Minibinder design against an Actinomycetota pyridoxamine 5'-phosphate oxidase

The target is a pyridoxamine 5'-phosphate oxidase from Actinomycetota, and the site centres on a surface helix and its adjoining loop. All structures and changes in binding described here are computed, not measured.

Target sequence: MDPAPRSREARLADTRARLENDIDVWVATASSRGGAPGLVPLSFDWDGASILLATGRSTPAGRNLRETGDVRLALGGLRDVVMIDGSVVEAPLDSLPEERWDAYAVRTGWDPRAAGPDYAAYVVTPTVIQAWREYPEIADRTLMKDGRWLD

Starting binder, 77 residues: GIEEAIEEMYEGPGLDEEEFAKKVAKAAKRFKSKKDRKAFLEALAQLLAGEAADARGDEEERRHYVKLFKRVRAMLK

The predicted pose of the binder on its target:
């Protein structure tokens, strides 16, 4: 028999804990020019409302994020899933508050402000979040819709 | 160079923030150009960010490295 699903309260708490404590995320992107999907790991910081990524503007991920304005992120594992759809805005690194980059650096152990002129910020605003561990949680997996938590 | 200066001043945990700042200022003076001084401070900040991240699970230690990191960032403006 499959285990009982977590309560929605537990799923919300576990998902928020990943956003607060994990430091790396899979970043799935599409090209406006067609072809295979992009999928790369990037470090991230979470400030309670948005996910901060940093990568080179000249990379495929940077180009895709800028050109489409959309992203899908995957946290967790294949049997403990968190999927995040979001809108994304590219911004110059120095357009963000220093404290935002300070938080990123001490969380991830890496400071993009020293990475060189190609690097930019990619600020992701989540719109849909889905989380599930096993089959019994699939039917009720949506925790955020239209940018709003479904507490 | 920069790596040697960091090794000479950074002797591990335990320095209070004021003593650390004095050591950083002293080490930075061996670099005459603004470019080299900035590179030194950036490398030191990078090391401290790594120490803060590696201290996950020891909040007192993590906060110590975060404090030192912020002090070095302040020197960069």
């Amino acid at each position: 028999m499959d285990p009982a699903p977590r309560s929605r309260e537990a799923r919300l708490a576990d998902t928020r804990a990943r956003l607060e404590n994990d430091i790396d995320v899979w970043v799935a992107t599409a090209s406006s020019r067609g072809g295979a999907p992009g999928l790369v790991p990037l470090s991230f910081d979470w400030d309670g409302a948005s996910i901060l990524l940093a990568t080179g503007r000249s990379t495929p991920a940077g180009r895709n994020l800028r050109e489409t304005g959309d992203v899908r992120l995957a946290l967790g594992g294949l049997r403990d899933v968190v999927m995040i759809d979001g809108s994304v805005v590219e911004a110059p690194l120095d357009s963000l508050p220093e404290e935002r980059w300070d938080a990123y650096a001490v969380r991830t152990g890496w400071d993009p402000r020293a990475a060189g002129p190609d690097y930019a910020a990619y600020v992701v605003t989540p719109t849909v979040i889905q989380a599930w561990r096993e089959y019994p949680e699939i039917a009720d997996r949506t925790l955020m819709k239209d940018g709003r938590w479904l507490d | 160079g920069i790596e040697e200066a960091i090794e000479e001043m950074y002797e591990g945990p335990g320095l209070d923030e004021e003593e650390f700042a004095k050591k950083v200022a002293k080490a930075a003076k061996r670099f005459k150009s603004k470019k080299d001084r900035k590179a030194f401070l950036e490398a030191l900040a990078q090391l401290l960010a790594g120490e803060a991240a590696d201290a996950r699970g020891d909040e007192e230690e993590r906060r110590h490295y975060v404090k030192l990191f912020k002090r070095v960032r302040a020197m960069l403006k």

From the binder's third helix, Gln46 hydrogen-bonds to the backbone of target Gly109 and Asp111 and rests against Trp110, while Ala49 and Ala52 meet target Ala105 and Val106 respectively. From the fourth helix, Val66 touches target Val106, and Phe69 covers Asp102, Ala105 and Val106. Binder Arg73 forms salt bridges with target Glu98 and Asp111, beside the like-charged Arg113.

Mutations are always in the binder. Each mutant is built on and compared with the reference, the best design so far.

1. Mutant Glu42Leu, Ala49Gly, Arg73Gln is predicted to be strongly affinity-lowering. No reliable bound structure emerges, and the start remains the reference. Glutamine cannot keep Arg73's salt bridges, and glycine removes the methyl against target Ala105. Either may matter more than Glu42's glancing contact with target Ala114.

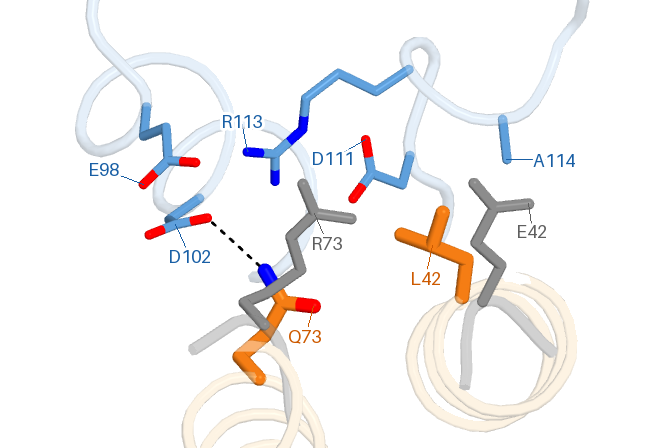
Arg73Gln and Glu42Leu near target Glu98, Asp111, Arg113 and Ala114, with old side chains gray, new ones orange and target residues blue. Each close-up shows one of several predicted models, with close polar atoms joined by dashes; only those that persist from model to model count as bonds in the text.

2. The Glu42Asp, Gln46Asn, Ala53Arg combination seems to help predicted binding, and becomes the reference. Where alanine hardly reached, Arg53 lies against target Ile23, Arg107, Thr108 and Gly109 and hydrogen-bonds to the Thr108 backbone. Asp42 settles against target Ala114, and binder Arg56 gains a bond to the backbone of target Asn21. The shorter Asn46 keeps only the Asp111 bond. Arginine's reach is a plausible cause, though it is not tested alone.

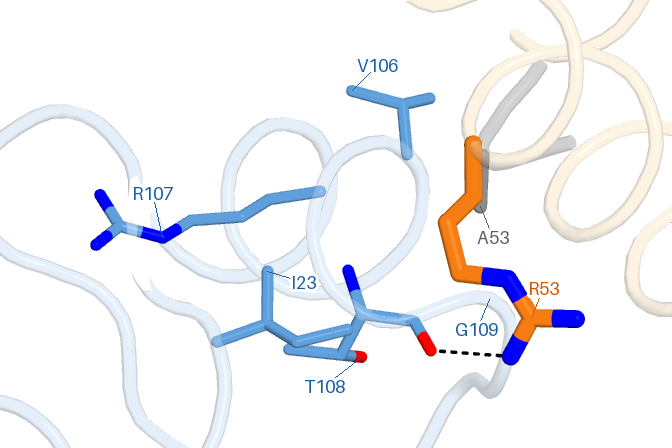
Ala53Arg beside target Ile23 and Val106 to Gly109.

3. One would expect the Gly12Glu, Asp42Glu, Arg53Gly mutant to bind far more weakly than the reference. It cannot be placed confidently on the target. Glycine removes the whole Arg53 side chain and may loosen the third helix, which probably outweighs lengthening residue 42 or altering the noncontacting residue 12.

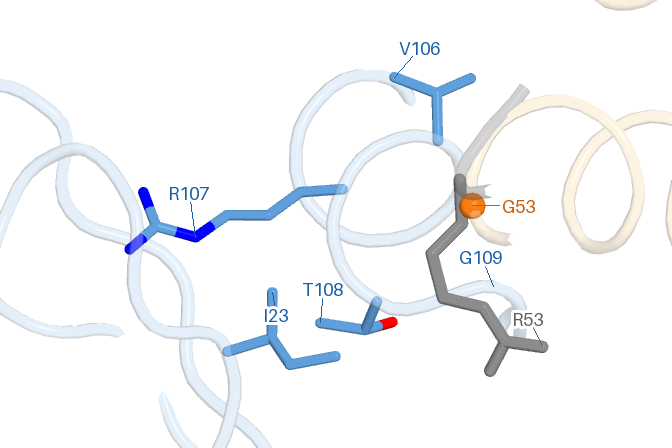
Arg53Gly beside target Ile23 and Val106 to Gly109.

4. Following Glu11Lys and Lys23Arg, the modelled complex is more stable, and both mutations carry forward. These positions, in the first and second helices, make no lasting target contact before or after, so contacts do not explain the gain. A more positive binder might suit the site's acidic residues.

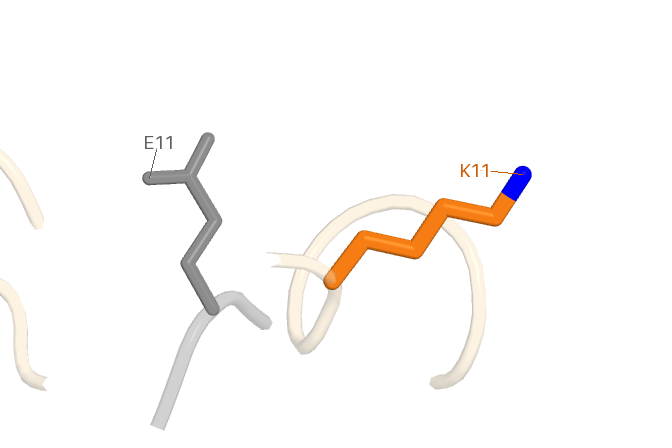
Glu11Lys, with no target residue close enough to draw.

5. Asn46Gln with Phe69Tyr gives a large predicted affinity loss. Yet Tyr69 adds hydrogen bonds to target Asp102, Asp111 and Arg113, and Gln46 adds packing against Trp110 and Asp111. Elsewhere, binder Arg73 gains a salt bridge to target Asp102, and Arg56 trades its Asn21 bond for contact with Ile23. Binder Asp42 leaves Ala114, and Arg53 loses a backbone-to-backbone bond with target Val106. The larger side chains may shift the binder at a cost the new bonds cannot repay.

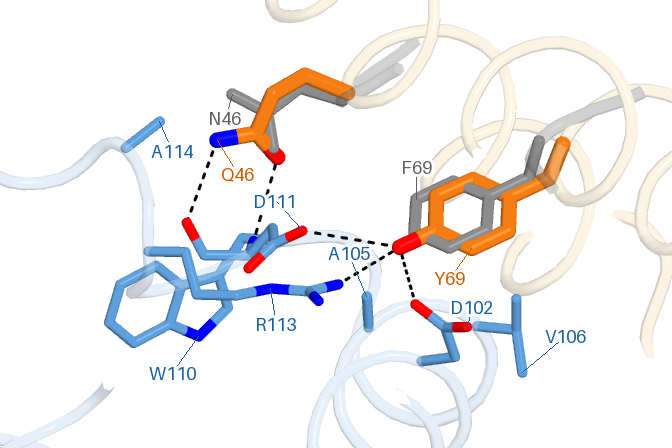
Phe69Tyr and Asn46Gln near target Asp102, Trp110, Asp111 and Arg113.

6. After Gly12Leu, Glu59Pro and Leu68Met, the computed interface is plausibly less stable, so the reference stands. None of these positions holds a target contact, although binder Arg56 loses its Asn21 bond and binder Arg62 gains one to the backbone of target Val106. Proline or methionine could be disturbing the fourth helix, but the cause is unresolved.

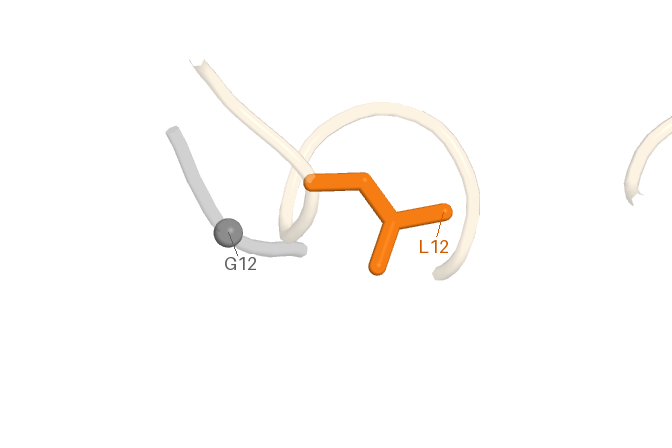
Gly12Leu, with no target residue within drawing range.

7. Mutant Asp42Ile, Ala49Tyr, Ala52Phe is predicted to lower affinity sharply. It has no dependable binding mode. In the reference, Ala49 fits against target Ala105 and Gly109, and Ala52 against Val106, probably leaving no room for aromatic rings. Isoleucine also replaces the aspartate that meets target Ala114.

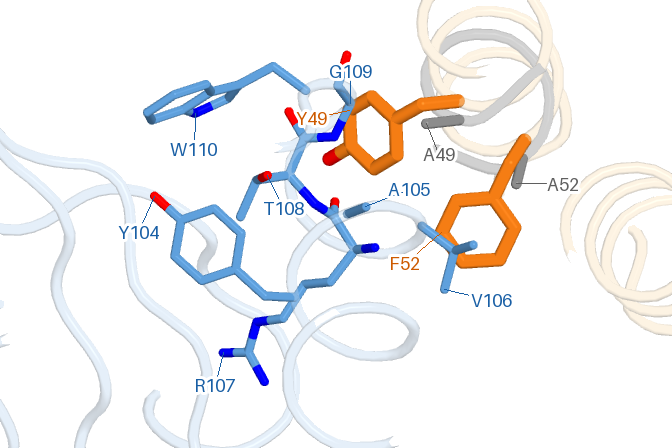
Ala49Tyr and Ala52Phe laid onto the reference pose, near target Tyr104 to Trp110.

8. The Asn46Gln, Arg53Asn, Val66Lys change seems to hurt predicted binding badly. No convincing complex forms. Asparagine is probably too short to span Arg53's contacts, lysine puts a charge against the nonpolar target Val106, and glutamine lengthens the side chain that bonds to target Asp111.

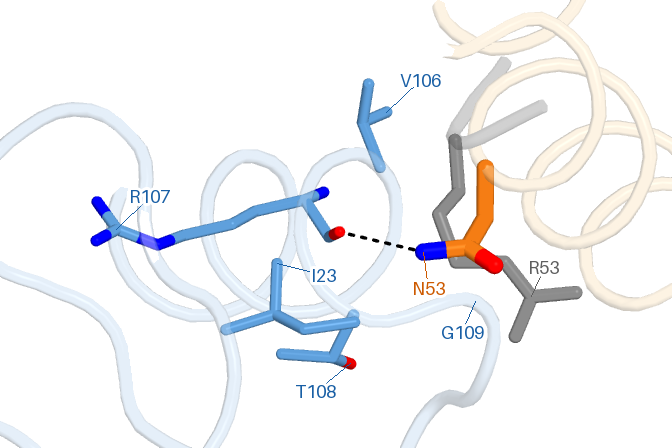
Arg53Asn beside target Ile23 and Val106 to Gly109.

9. With Gly12Ala, Asp16Glu and Arg53Asn, one would expect much weaker binding. The binder's placement is again uncertain. Only residue 53 touches the target steadily in the reference, so losing arginine's packing and Thr108 bond is the likeliest explanation.

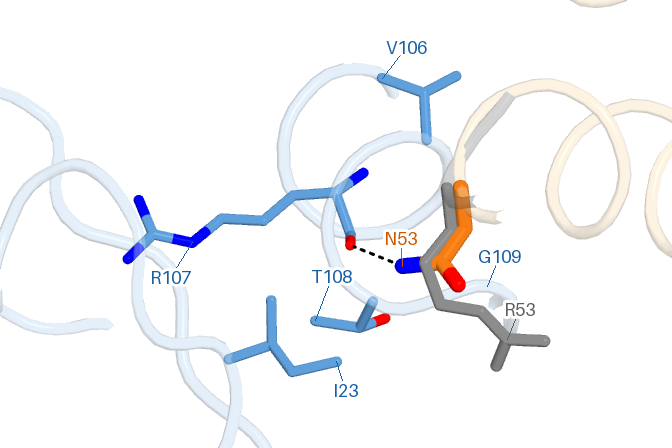
Arg53Asn near target Ile23, Arg107, Thr108 and Gly109.

10. Following Gly12Leu, Glu51Lys and Glu61Lys, the complex is predicted to be more stable, making this the new reference. None of the three makes a persistent target contact that would explain it. Gly12Leu also appears in the weaker mutant 6, whereas the glutamate-to-lysine swaps echo mutant 4, hinting at a longer-range benefit from charge.

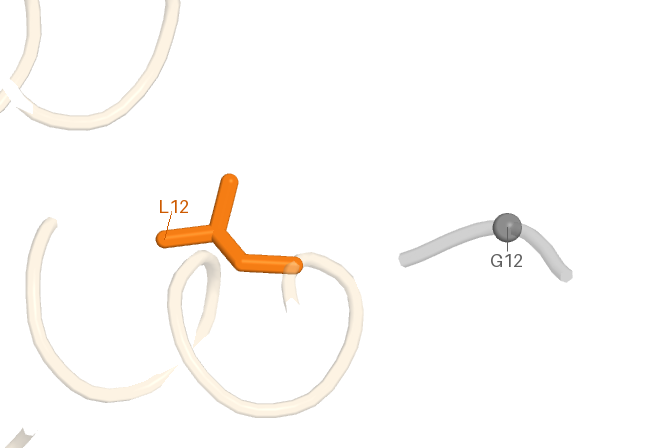
Gly12Leu, with the old binder laid onto the new pose and no target residue near enough to draw.

11. Ala49Thr, Ala52Val and Lys77Asp bring a large loss of predicted affinity. No trustworthy bound arrangement results. Threonine and valine are branched near the backbone and suit helices less well than alanine, and even their modest bulk may crowd target Ala105 and Val106. Asp77 may also repel target Glu98, which Lys77 only brushes.

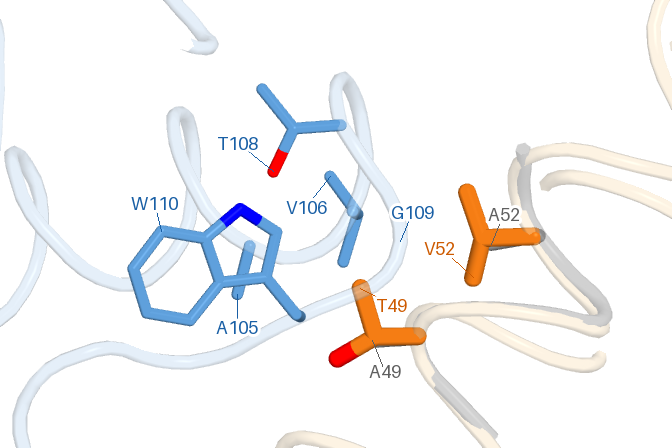
Ala49Thr and Ala52Val laid onto the reference pose, near target Ala105, Val106 and Gly109.

12. After Asn46Leu, Ala49Gly and Lys70Arg, the modelled interface is far less stable. Its geometry is unresolved. Leucine cannot make asparagine's hydrogen bond to target Asp111, and glycine gives up Ala49's packing. Lys70Arg keeps its charge and affects only a marginal contact with target Asp102, so it seems the least likely cause.

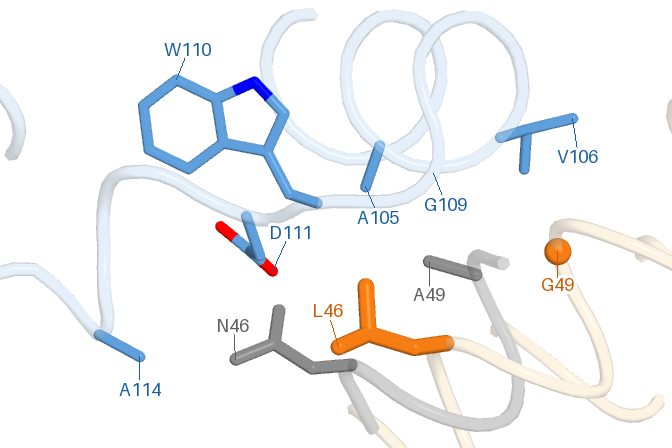
Asn46Leu and Ala49Gly near target Ala105, Gly109, Trp110 and Asp111.

13. Mutant Gly50Thr, Ala52Leu, Arg73Glu is computed to be strongly affinity-lowering. It finds no reliable position on the target. Glu73 would face target Glu98 and Asp111 with repulsion in place of salt bridges, while Thr50 and Leu52 may crowd target Gly109 and Val106.

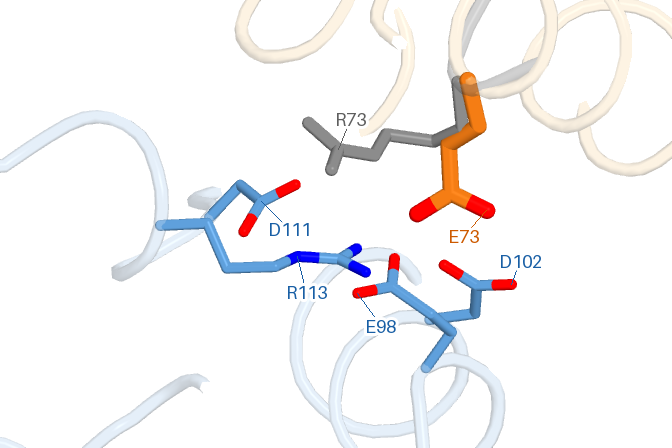
Arg73Glu laid onto the reference pose, near target Glu98, Asp102, Asp111 and Arg113.

14. The Asn46Gln, Arg53Lys pair seems to hurt predicted binding. Gln46 keeps the bond to target Asp111, and Lys53 retains much of arginine's packing and the backbone bond to Val106. However, the contact with target Arg107 and the Thr108 hydrogen bond disappear. Arginine's broad guanidinium group may therefore offer more than charge, although Gln46 could share the blame.

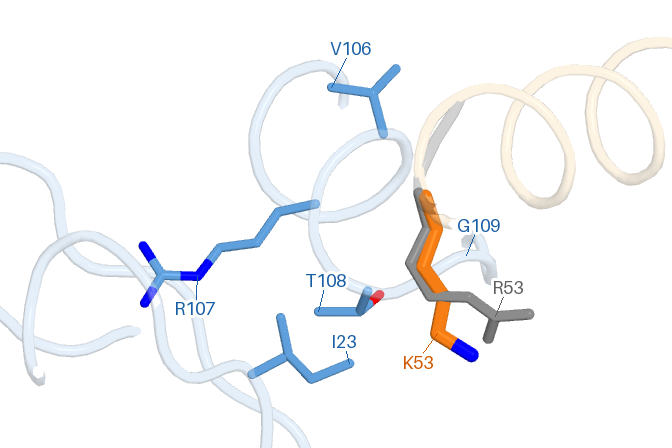
Arg53Lys beside target Ile23 and Val106 to Gly109.

15. One would expect the Ala49Leu, Arg56Tyr, Phe69Tyr mutant to bind far more weakly. No clear binding mode remains. Leucine probably overfills the space at target Ala105 and Gly109, Tyr56 replaces the loop arginine bonded to target Asn21, and Tyr69 repeats a mutation from mutant 5.

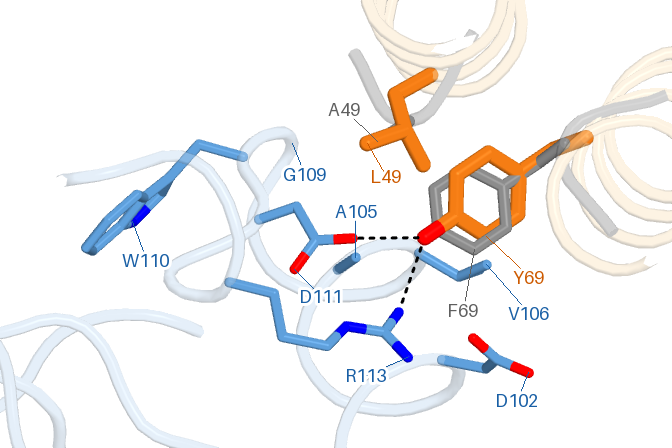
Phe69Tyr and Ala49Leu near target Asp102, Ala105, Val106 and Gly109.

16. Following Asp42Arg, Asn46Gln and Arg53Lys, the predicted complex is much less stable. Gln46 adds a bond to the target Gly109 backbone, but Arg42 leaves Ala114, and Lys53 lacks the Arg107 contact and the bonds to Val106 and Thr108. Binder Arg73 also loses its Asp111 salt bridge and Arg113 packing. Only Asp42Arg separates this from mutant 14, so it appears responsible for the further drop, perhaps through repulsion from target Arg113.

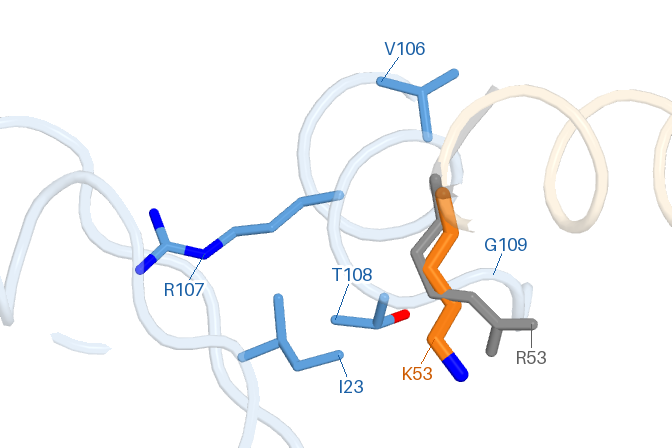
Arg53Lys near target Ile23, Val106, Arg107 and Thr108.

The best design is mutant 10, predicted to bind far better than the start, with a confidently modelled interface. It carries Glu11Lys, Gly12Leu, Lys23Arg, Glu42Asp, Gln46Asn, Glu51Lys, Ala53Arg and Glu61Lys.

Final sequence: GIEEAIEEMYKLPGLDEEEFAKRVAKAAKRFKSKKDRKAFLDALANLLAGKARDARGDEEKRRHYVKLFKRVRAMLK

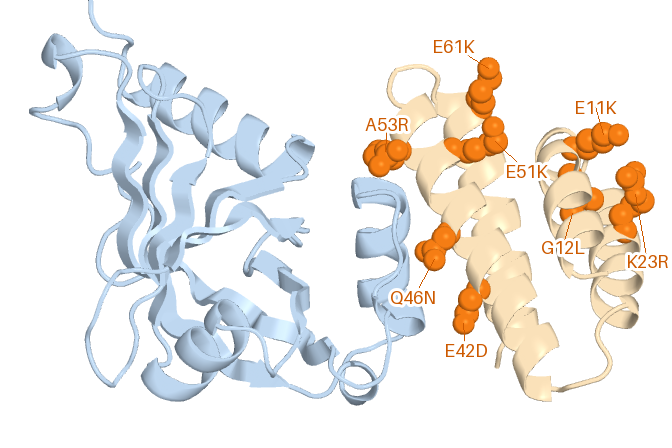
The final complex, with the target pale blue, the binder pale orange and side chains that differ from the start as orange spheres.

The predictions favor a binder that lies close against target Ala105, Val106 and Gly109, using alanines at 49 and 52 alongside nonpolar Val66 and Phe69. Around this patch, they favor Arg53 reaching target Ile23 and the Thr108 backbone, and Arg73 pairing with target Glu98 and Asp111. Short polar residues complete the interface, Asn46 at the target Asp111 backbone and Asp42 at Ala114, together with Arg56 at the Asn21 backbone. Away from the interface, replacing glutamate with lysine accompanies predicted gains.

Because the mutations come in groups, most single-position preferences are inferences. With that caution, the predictions argue against bulk at 49 or 52, glycine at 49, replacing arginine at 53 or 73, and arginine at 42. They also give no support to tyrosine at 69, despite the hydrogen bonds it can add.